The target is a GntR family transcriptional regulator from Methanomicrobiales.

Target sequence: MKAYEHHEMLDAAIRLILEEGRITISVTGEEVSISLPRTRRLAEHLGIPHYYVLPHFAAMEKDGLIRRAERVGISTTSKGTDAIVSIIDQRYAGIFSERFPKKIIDLLREPPR

Starting nanobody, numbered sequentially along the chain: QVQLQESGGGLVQPGGSLRLSCAASGFKISYYTMSWVRQAPGEGREWVSSITGRISNIYYADSVKGRFTIARDNVKNTLYLLMDSLKSDDTAVYYCAREDHFEPGYDSWGQGTQVTVSS

Co-folded model of the target and the binder:
């Protein structure tokens, strides 16, 4: 079984979001959460069996980066969103700004207060 | 490359005030939990205060509550510790530290700045 680190799995999720050109963001008060791609879609994107993805998602949930939200699926916690926006800014800022409106980028960087 | 540089330490009398600064480079400070940690001579490191990532939750050690204020300037990419009502017990080297997103603990530290409170 191939081991993936959390940052590699989140990086792959970001690449899939960019490729599909869709991002779903939920705002509750100050908290901004990003819906992750479904685990089967992510497994297809990575070219690995679905059962290799599931333990990594379970580990990320245990470590407080993601959570299951009813009717939405899997989304980031505040800690997970911090990690994702850090990755986007370091590696994907140009392409992210090409694919999504500036207001989406600004919301991810500075949650409403 | 991640770098943290503290400044603002010095010699001060009891009851005095200091402002410590931690200039960060190589990352955006607003995406990380940042902490001040101090080490008095001959002692272990003691956590002082933290401010979390984009949702800025702030925490203090009991020993400094009401006297110290942590703050962050995201434009200057700088963390601050405003210290008031200083006591001799606050004498220490003060370190700025960044928490890792994925692993427990701190993945980056500054070199520290000396704070000395003496009568």

All structures and outcomes here come from comparing computed predictions, not from measurement.

## Candidate 1: Y31K

The binder's Y31, in CDR1, lies against target residues V85, S86 and D89 and hydrogen-bonds to D89. The Y31K variant is predicted to associate far less readily than the starting sequence, which remains the working design. It has no reliable docked position. Although lysine could pair with D89, it probably cannot replace a ring lying flat on this helix.

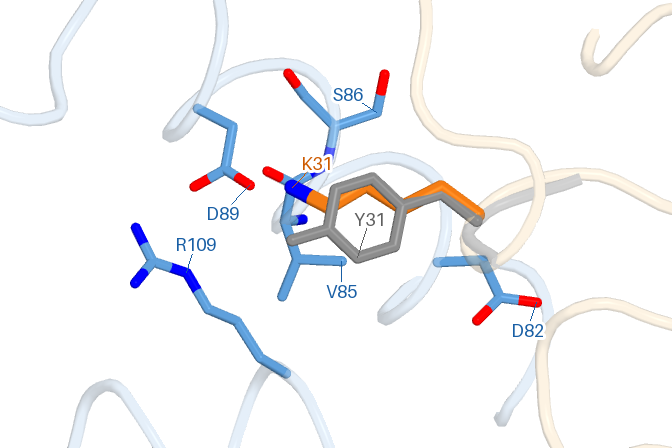
Y31K laid onto the earlier pose near target V85, S86 and D89, with the old side chain gray, the new one orange and target residues blue. Throughout, dashed lines are the polar contacts of just the one model drawn; the text counts only contacts that most of the models share.

## Candidate 2: Y31R/R54L

This pair removes the same ring along with R54 in CDR2. That arginine rests against target T81, R109 and P111, holds D82 by a salt bridge and a backbone hydrogen bond, and hydrogen-bonds to the L108 backbone. With Y31R/R54L, the modelled complex seems far more loosely bound. Its geometry is uncertain, and either mutation could be responsible.

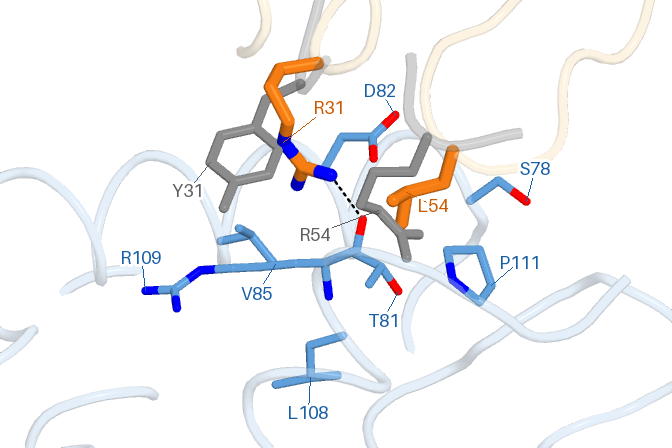
Y31R/R54L with target T81, D82, V85, R109 and P111.

## Candidate 3: R54Y

Here only the arginine that pairs with target D82 changes, becoming tyrosine. Our model estimates that R54Y greatly diminishes binding. No dependable pose emerges, but a neutral ring cannot form the salt bridge and presumably fits poorly where a flexible chain lay.

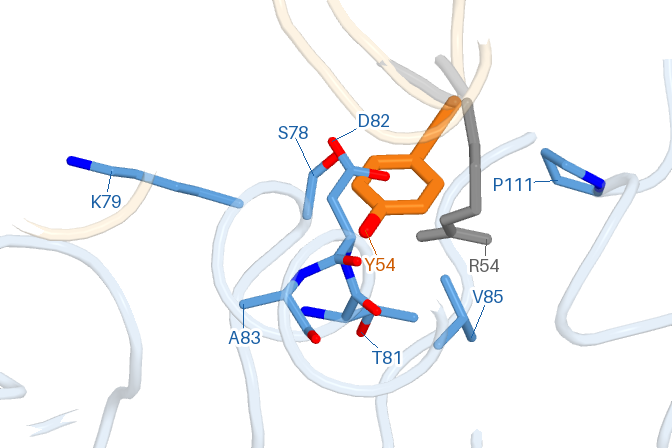
R54Y superimposed on the earlier pose, near target T81, D82 and P111.

## Candidate 4: Y31H/F102H

Histidine replaces both the binder's Y31, beside target V85, and its F102, which reaches from CDR3 to target H6, H7, L10, L65 and A83. This variant is expected to associate much less readily than the working design. Smaller, more polar rings may cover these surfaces poorly, though there is no trustworthy structure and the two effects cannot be separated.

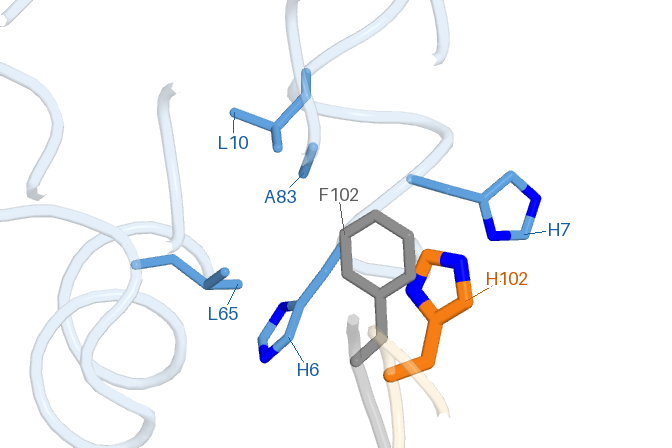
F102H laid onto the earlier pose, among target H6, H7, L10 and L65.

## Candidate 5: F102S

Serine takes the place of the phenyl ring that meets target L10 and L65. With F102S, the predicted complex looks much more loosely held. The binder cannot be placed with confidence, most likely because a small polar residue leaves that hydrophobic patch uncovered.

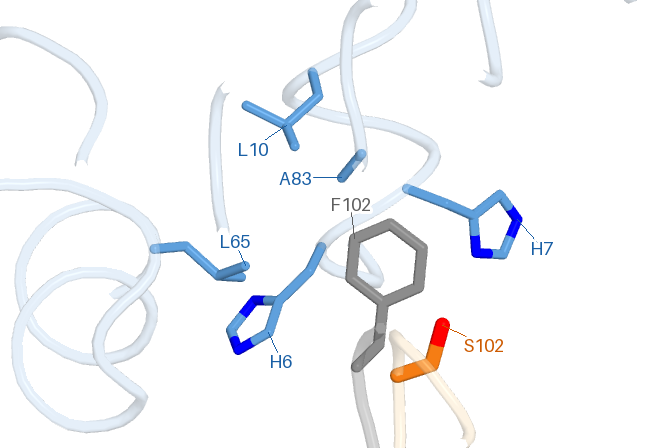
F102S overlaid on the earlier pose, with target L10, L65 and A83.

## Candidate 6: K28R

The binder's K28, in CDR1, forms a salt bridge with target D89 but also sits near the positive R109. Our model estimates that K28R leaves binding about unchanged, so the working design keeps lysine. Arginine retains both the attraction and the like-charge neighbour, which plausibly explains the tie. A new contact between binder I55 and target E31 brings no evident benefit.

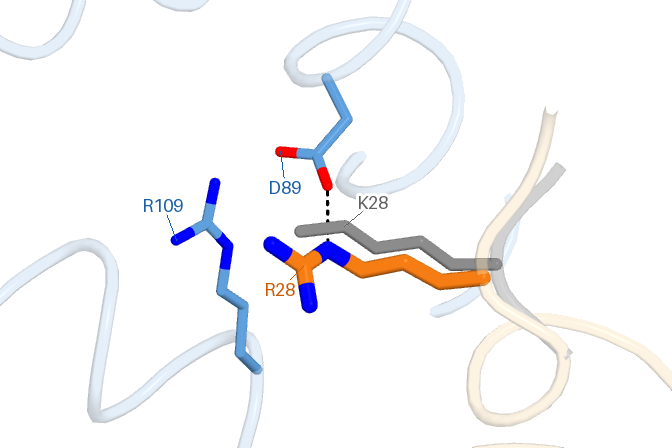
K28R beside target D89 and R109.

## Candidate 7: Y31W/F102N

These mutations enlarge the ring against target V85 and S86 and replace the one against L10 and L65 with an amide. The variant is predicted to associate far less readily than the working design, and its placement is unreliable. Given F102S, losing the phenylalanine could be enough, so this says little about tryptophan.

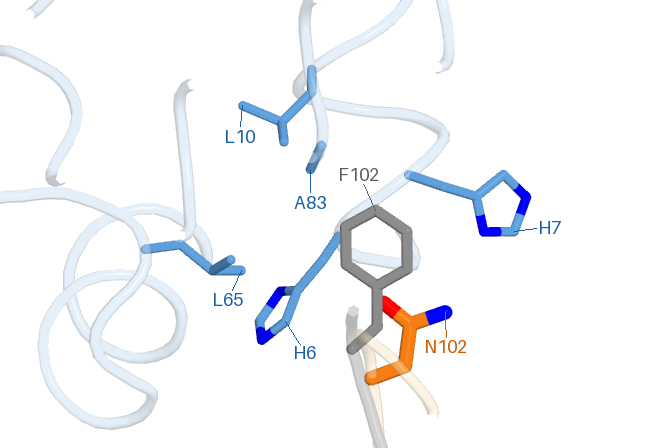
F102N set on the earlier pose, among target H6, H7, L10 and L65.

## Candidate 8: S56Y

The binder's S56, in CDR2, only grazes target R113. With S56Y, the modelled complex seems far more loosely bound, and no convincing pose remains. So faint a contact does not explain the loss; perhaps the bulky ring crowds the interface or distorts the loop carrying R54.

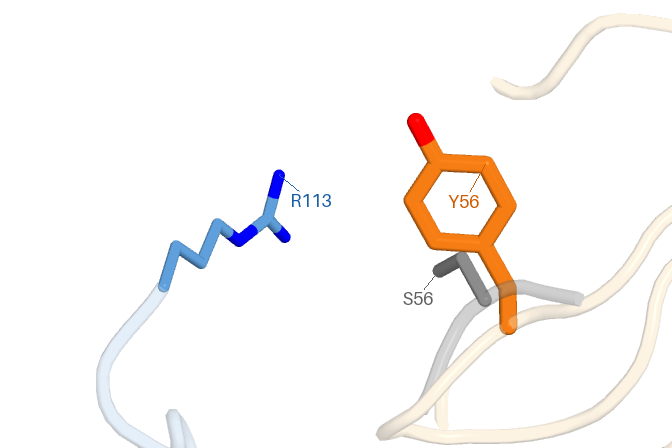
S56Y with target R113.

## Candidate 9: R54F/S56W

Aromatics replace both the arginine anchored on target D82 and the serine near target R113. Our model estimates that R54F/S56W sharply reduces binding. The new contacts cannot be read reliably, but tyrosine at either position alone is already costly, so both mutations may contribute.

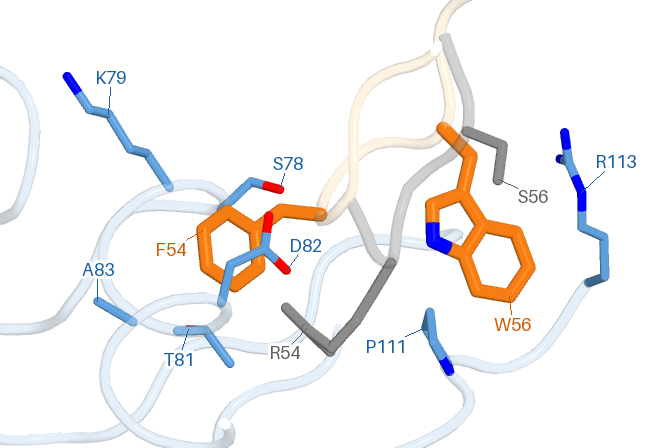
R54F/S56W laid onto the earlier pose, near target D82, P111 and R113.

## Candidate 10: R54N

A short, neutral amide replaces the arginine spanning target D82 and the L108 backbone. The R54N variant is expected to associate much less readily than the working design, and it finds no secure placement. Polarity alone appears insufficient: this site probably needs arginine's reach and charge.

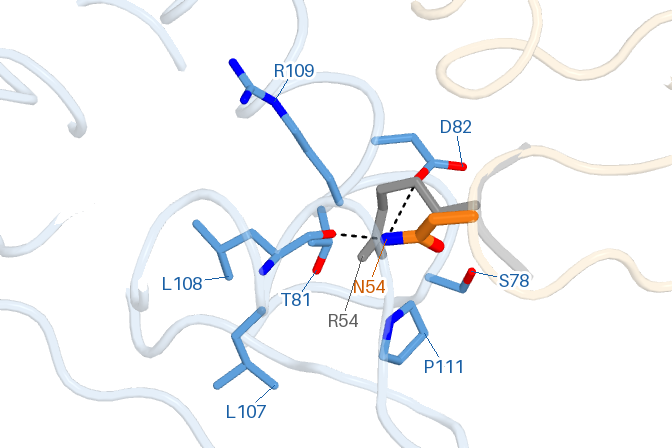
R54N with target T81, D82, L108 and R109.

## Candidate 11: K28D/H101Y

K28D reverses the charge facing target D89, while H101Y enlarges a CDR3 residue resting on target D82 and A83. With both, the predicted complex seems far more loosely bound. Its structure is too uncertain to say whether repulsion from D89, crowding by tyrosine or both are responsible.

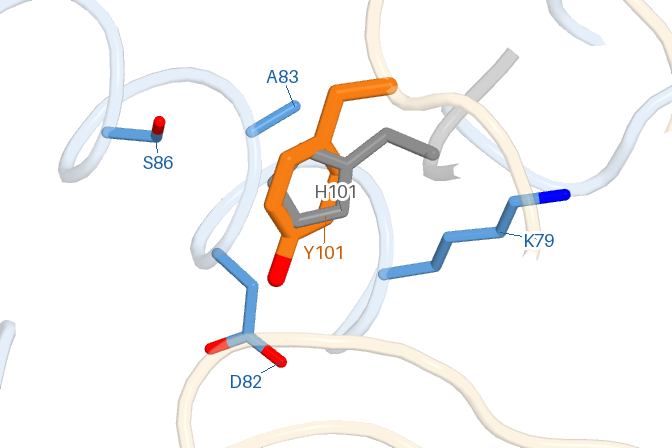
H101Y near target K79, D82, A83 and S86.

## Candidate 12: Y31F/Y32H

Y31F removes the hydroxyl bonded to target D89, and Y32H changes the neighbouring residue, which hydrogen-bonds to target S86. This variant is predicted to associate more readily and becomes the working design. F31 gives up the hydrogen bond but still covers target V85, S86 and D89 and now touches R109, while H32 preserves the bond to S86. Better ring packing may be the reason, though this comparison cannot apportion the gain.

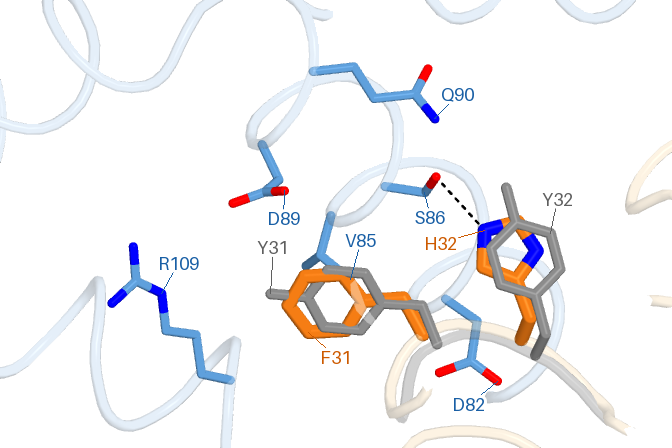
Y31F/Y32H with target V85, S86, D89 and R109.

## Candidate 13: K28T

In the working design, K28 leans on target D89 and forms a salt bridge with it, still close to R109. Our model estimates that K28T boosts binding, and the mutation is carried forward. Threonine hydrogen-bonds to D89 without bringing a positive charge near R109. Relief of that repulsion probably outweighs the lost salt bridge, consistent with arginine offering no advantage here.

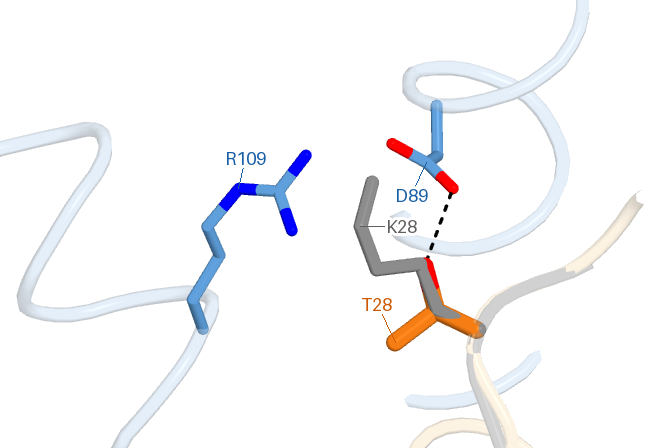
K28T beside target D89 and R109.

## Candidate 14: I55V/S56G

Two CDR2 residues shrink: I55, which touches target E30, and S56, which has no persistent partner. With I55V/S56G, the modelled complex seems more tightly bound, and both join the working design. V55 keeps the E30 contact and adds a backbone hydrogen bond to target R113. A trimmer, more flexible loop may settle closer, but neither mutation is tested alone.

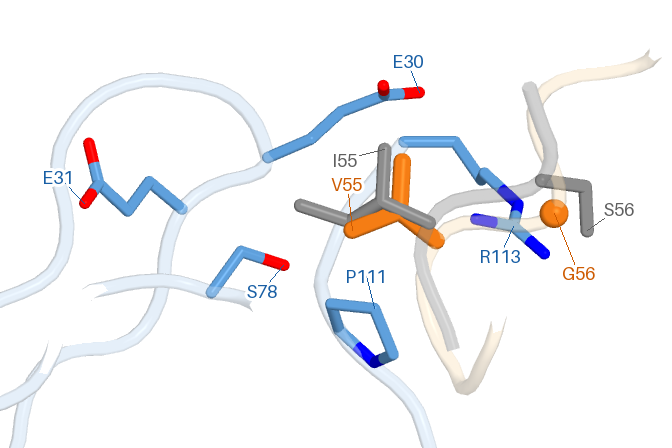
I55V/S56G with target E30, P111 and R113.

## Candidate 15: F31Y

This restores the hydroxyl to the ring lying on target V85, S86, D89 and R109. The F31Y variant is predicted to associate less readily, so phenylalanine stays. Tyrosine touches the same four residues but does not regain its bond to D89. The contacts leave the loss unexplained, although partly burying an unpaired hydroxyl could carry a cost.

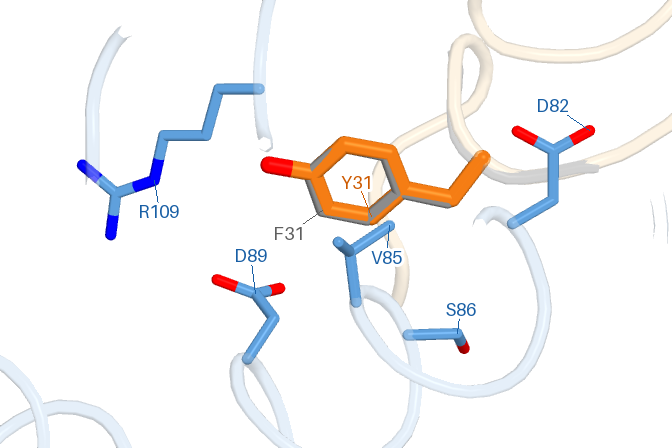
F31Y against target V85, S86, D89 and R109.

## Candidate 16: G53E

The binder's G53, in CDR2, makes only glancing contact with target D82. With G53E, the predicted complex seems far more loosely bound, and its pose is unresolved. Glutamate would add bulk and negative charge beside D82, plausibly disturbing the salt bridge made by binder R54.

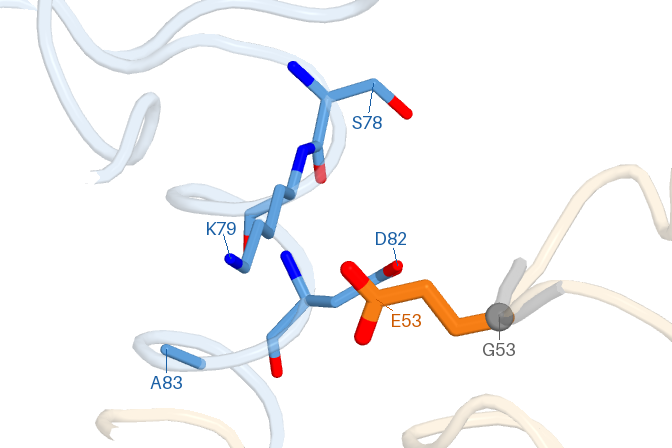
G53E placed on the earlier pose, near target S78, K79 and D82.

## Candidate 17: H101M

Methionine replaces the histidine seated on target D82 and A83. Our model estimates that H101M diminishes binding, so histidine is retained. Methionine keeps both contacts and even reaches target S86, so lost contacts are not the explanation. A compact polar ring may simply suit the space beside an aspartate better.

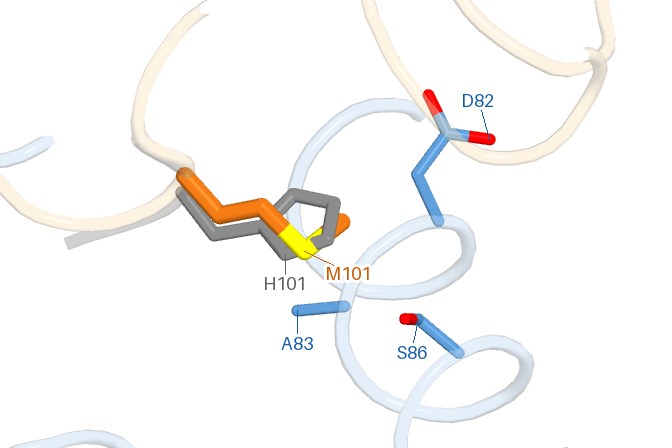
H101M with target D82, A83 and S86.

## Candidate 18: F31M/V55F

F31M removes the ring from the target helix bearing V85, and V55F puts one beside target E30. The variant is expected to associate far less readily than the working design and cannot be docked with confidence. Lost aromatic packing and a crowded CDR2 are both plausible causes.

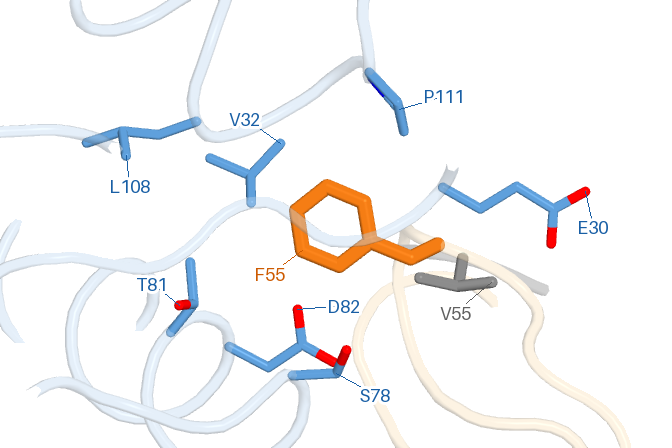
V55F near target E30, V32 and P111.

## What the target wants

The best design carries K28T/Y31F/Y32H/I55V/S56G and is predicted to bind far better than the starting sequence.

Final sequence: QVQLQESGGGLVQPGGSLRLSCAASGFTISFHTMSWVRQAPGEGREWVSSITGRVGNIYYADSVKGRFTIARDNVKNTLYLLMDSLKSDDTAVYYCAREDHFEPGYDSWGQGTQVTVSS

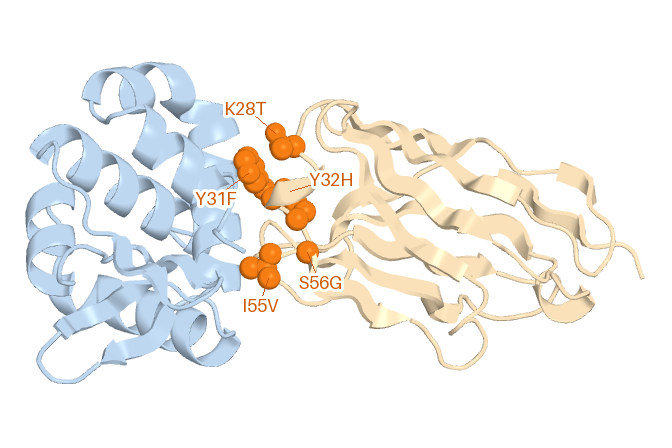
The final complex, with the target pale blue, the binder pale orange and the side chains that differ from the start as orange spheres.

The predictions favor a binder built on three anchors. Arginine at 54 pairs with target D82 and hydrogen-bonds to the backbone of S78 and L108. Phenylalanine at 102 covers target H6, H7, L10 and L65. A ring at 31, preferably phenylalanine, lies across target V85, S86, D89 and R109.

Around these, they favor modest polar side chains: threonine at 28 bonding to target D89, histidine at 32 bonding to S86, as tyrosine also can, and histidine at 101 against D82 and A83. The binder's backbone contributes too, with G26 bonding to target Q90 and V55 to R113. Residues flanking R54 fare best when small, with glycine at 53 and the valine and glycine pair at 55 and 56.

The predictions disfavor replacing R54, putting a small polar residue at 102 or lysine at 31, and adding bulk at 56 or an acid at 53. They also suggest judging each interaction by its surroundings, since beside target R109 a neutral hydrogen bond to D89 serves better than a salt bridge.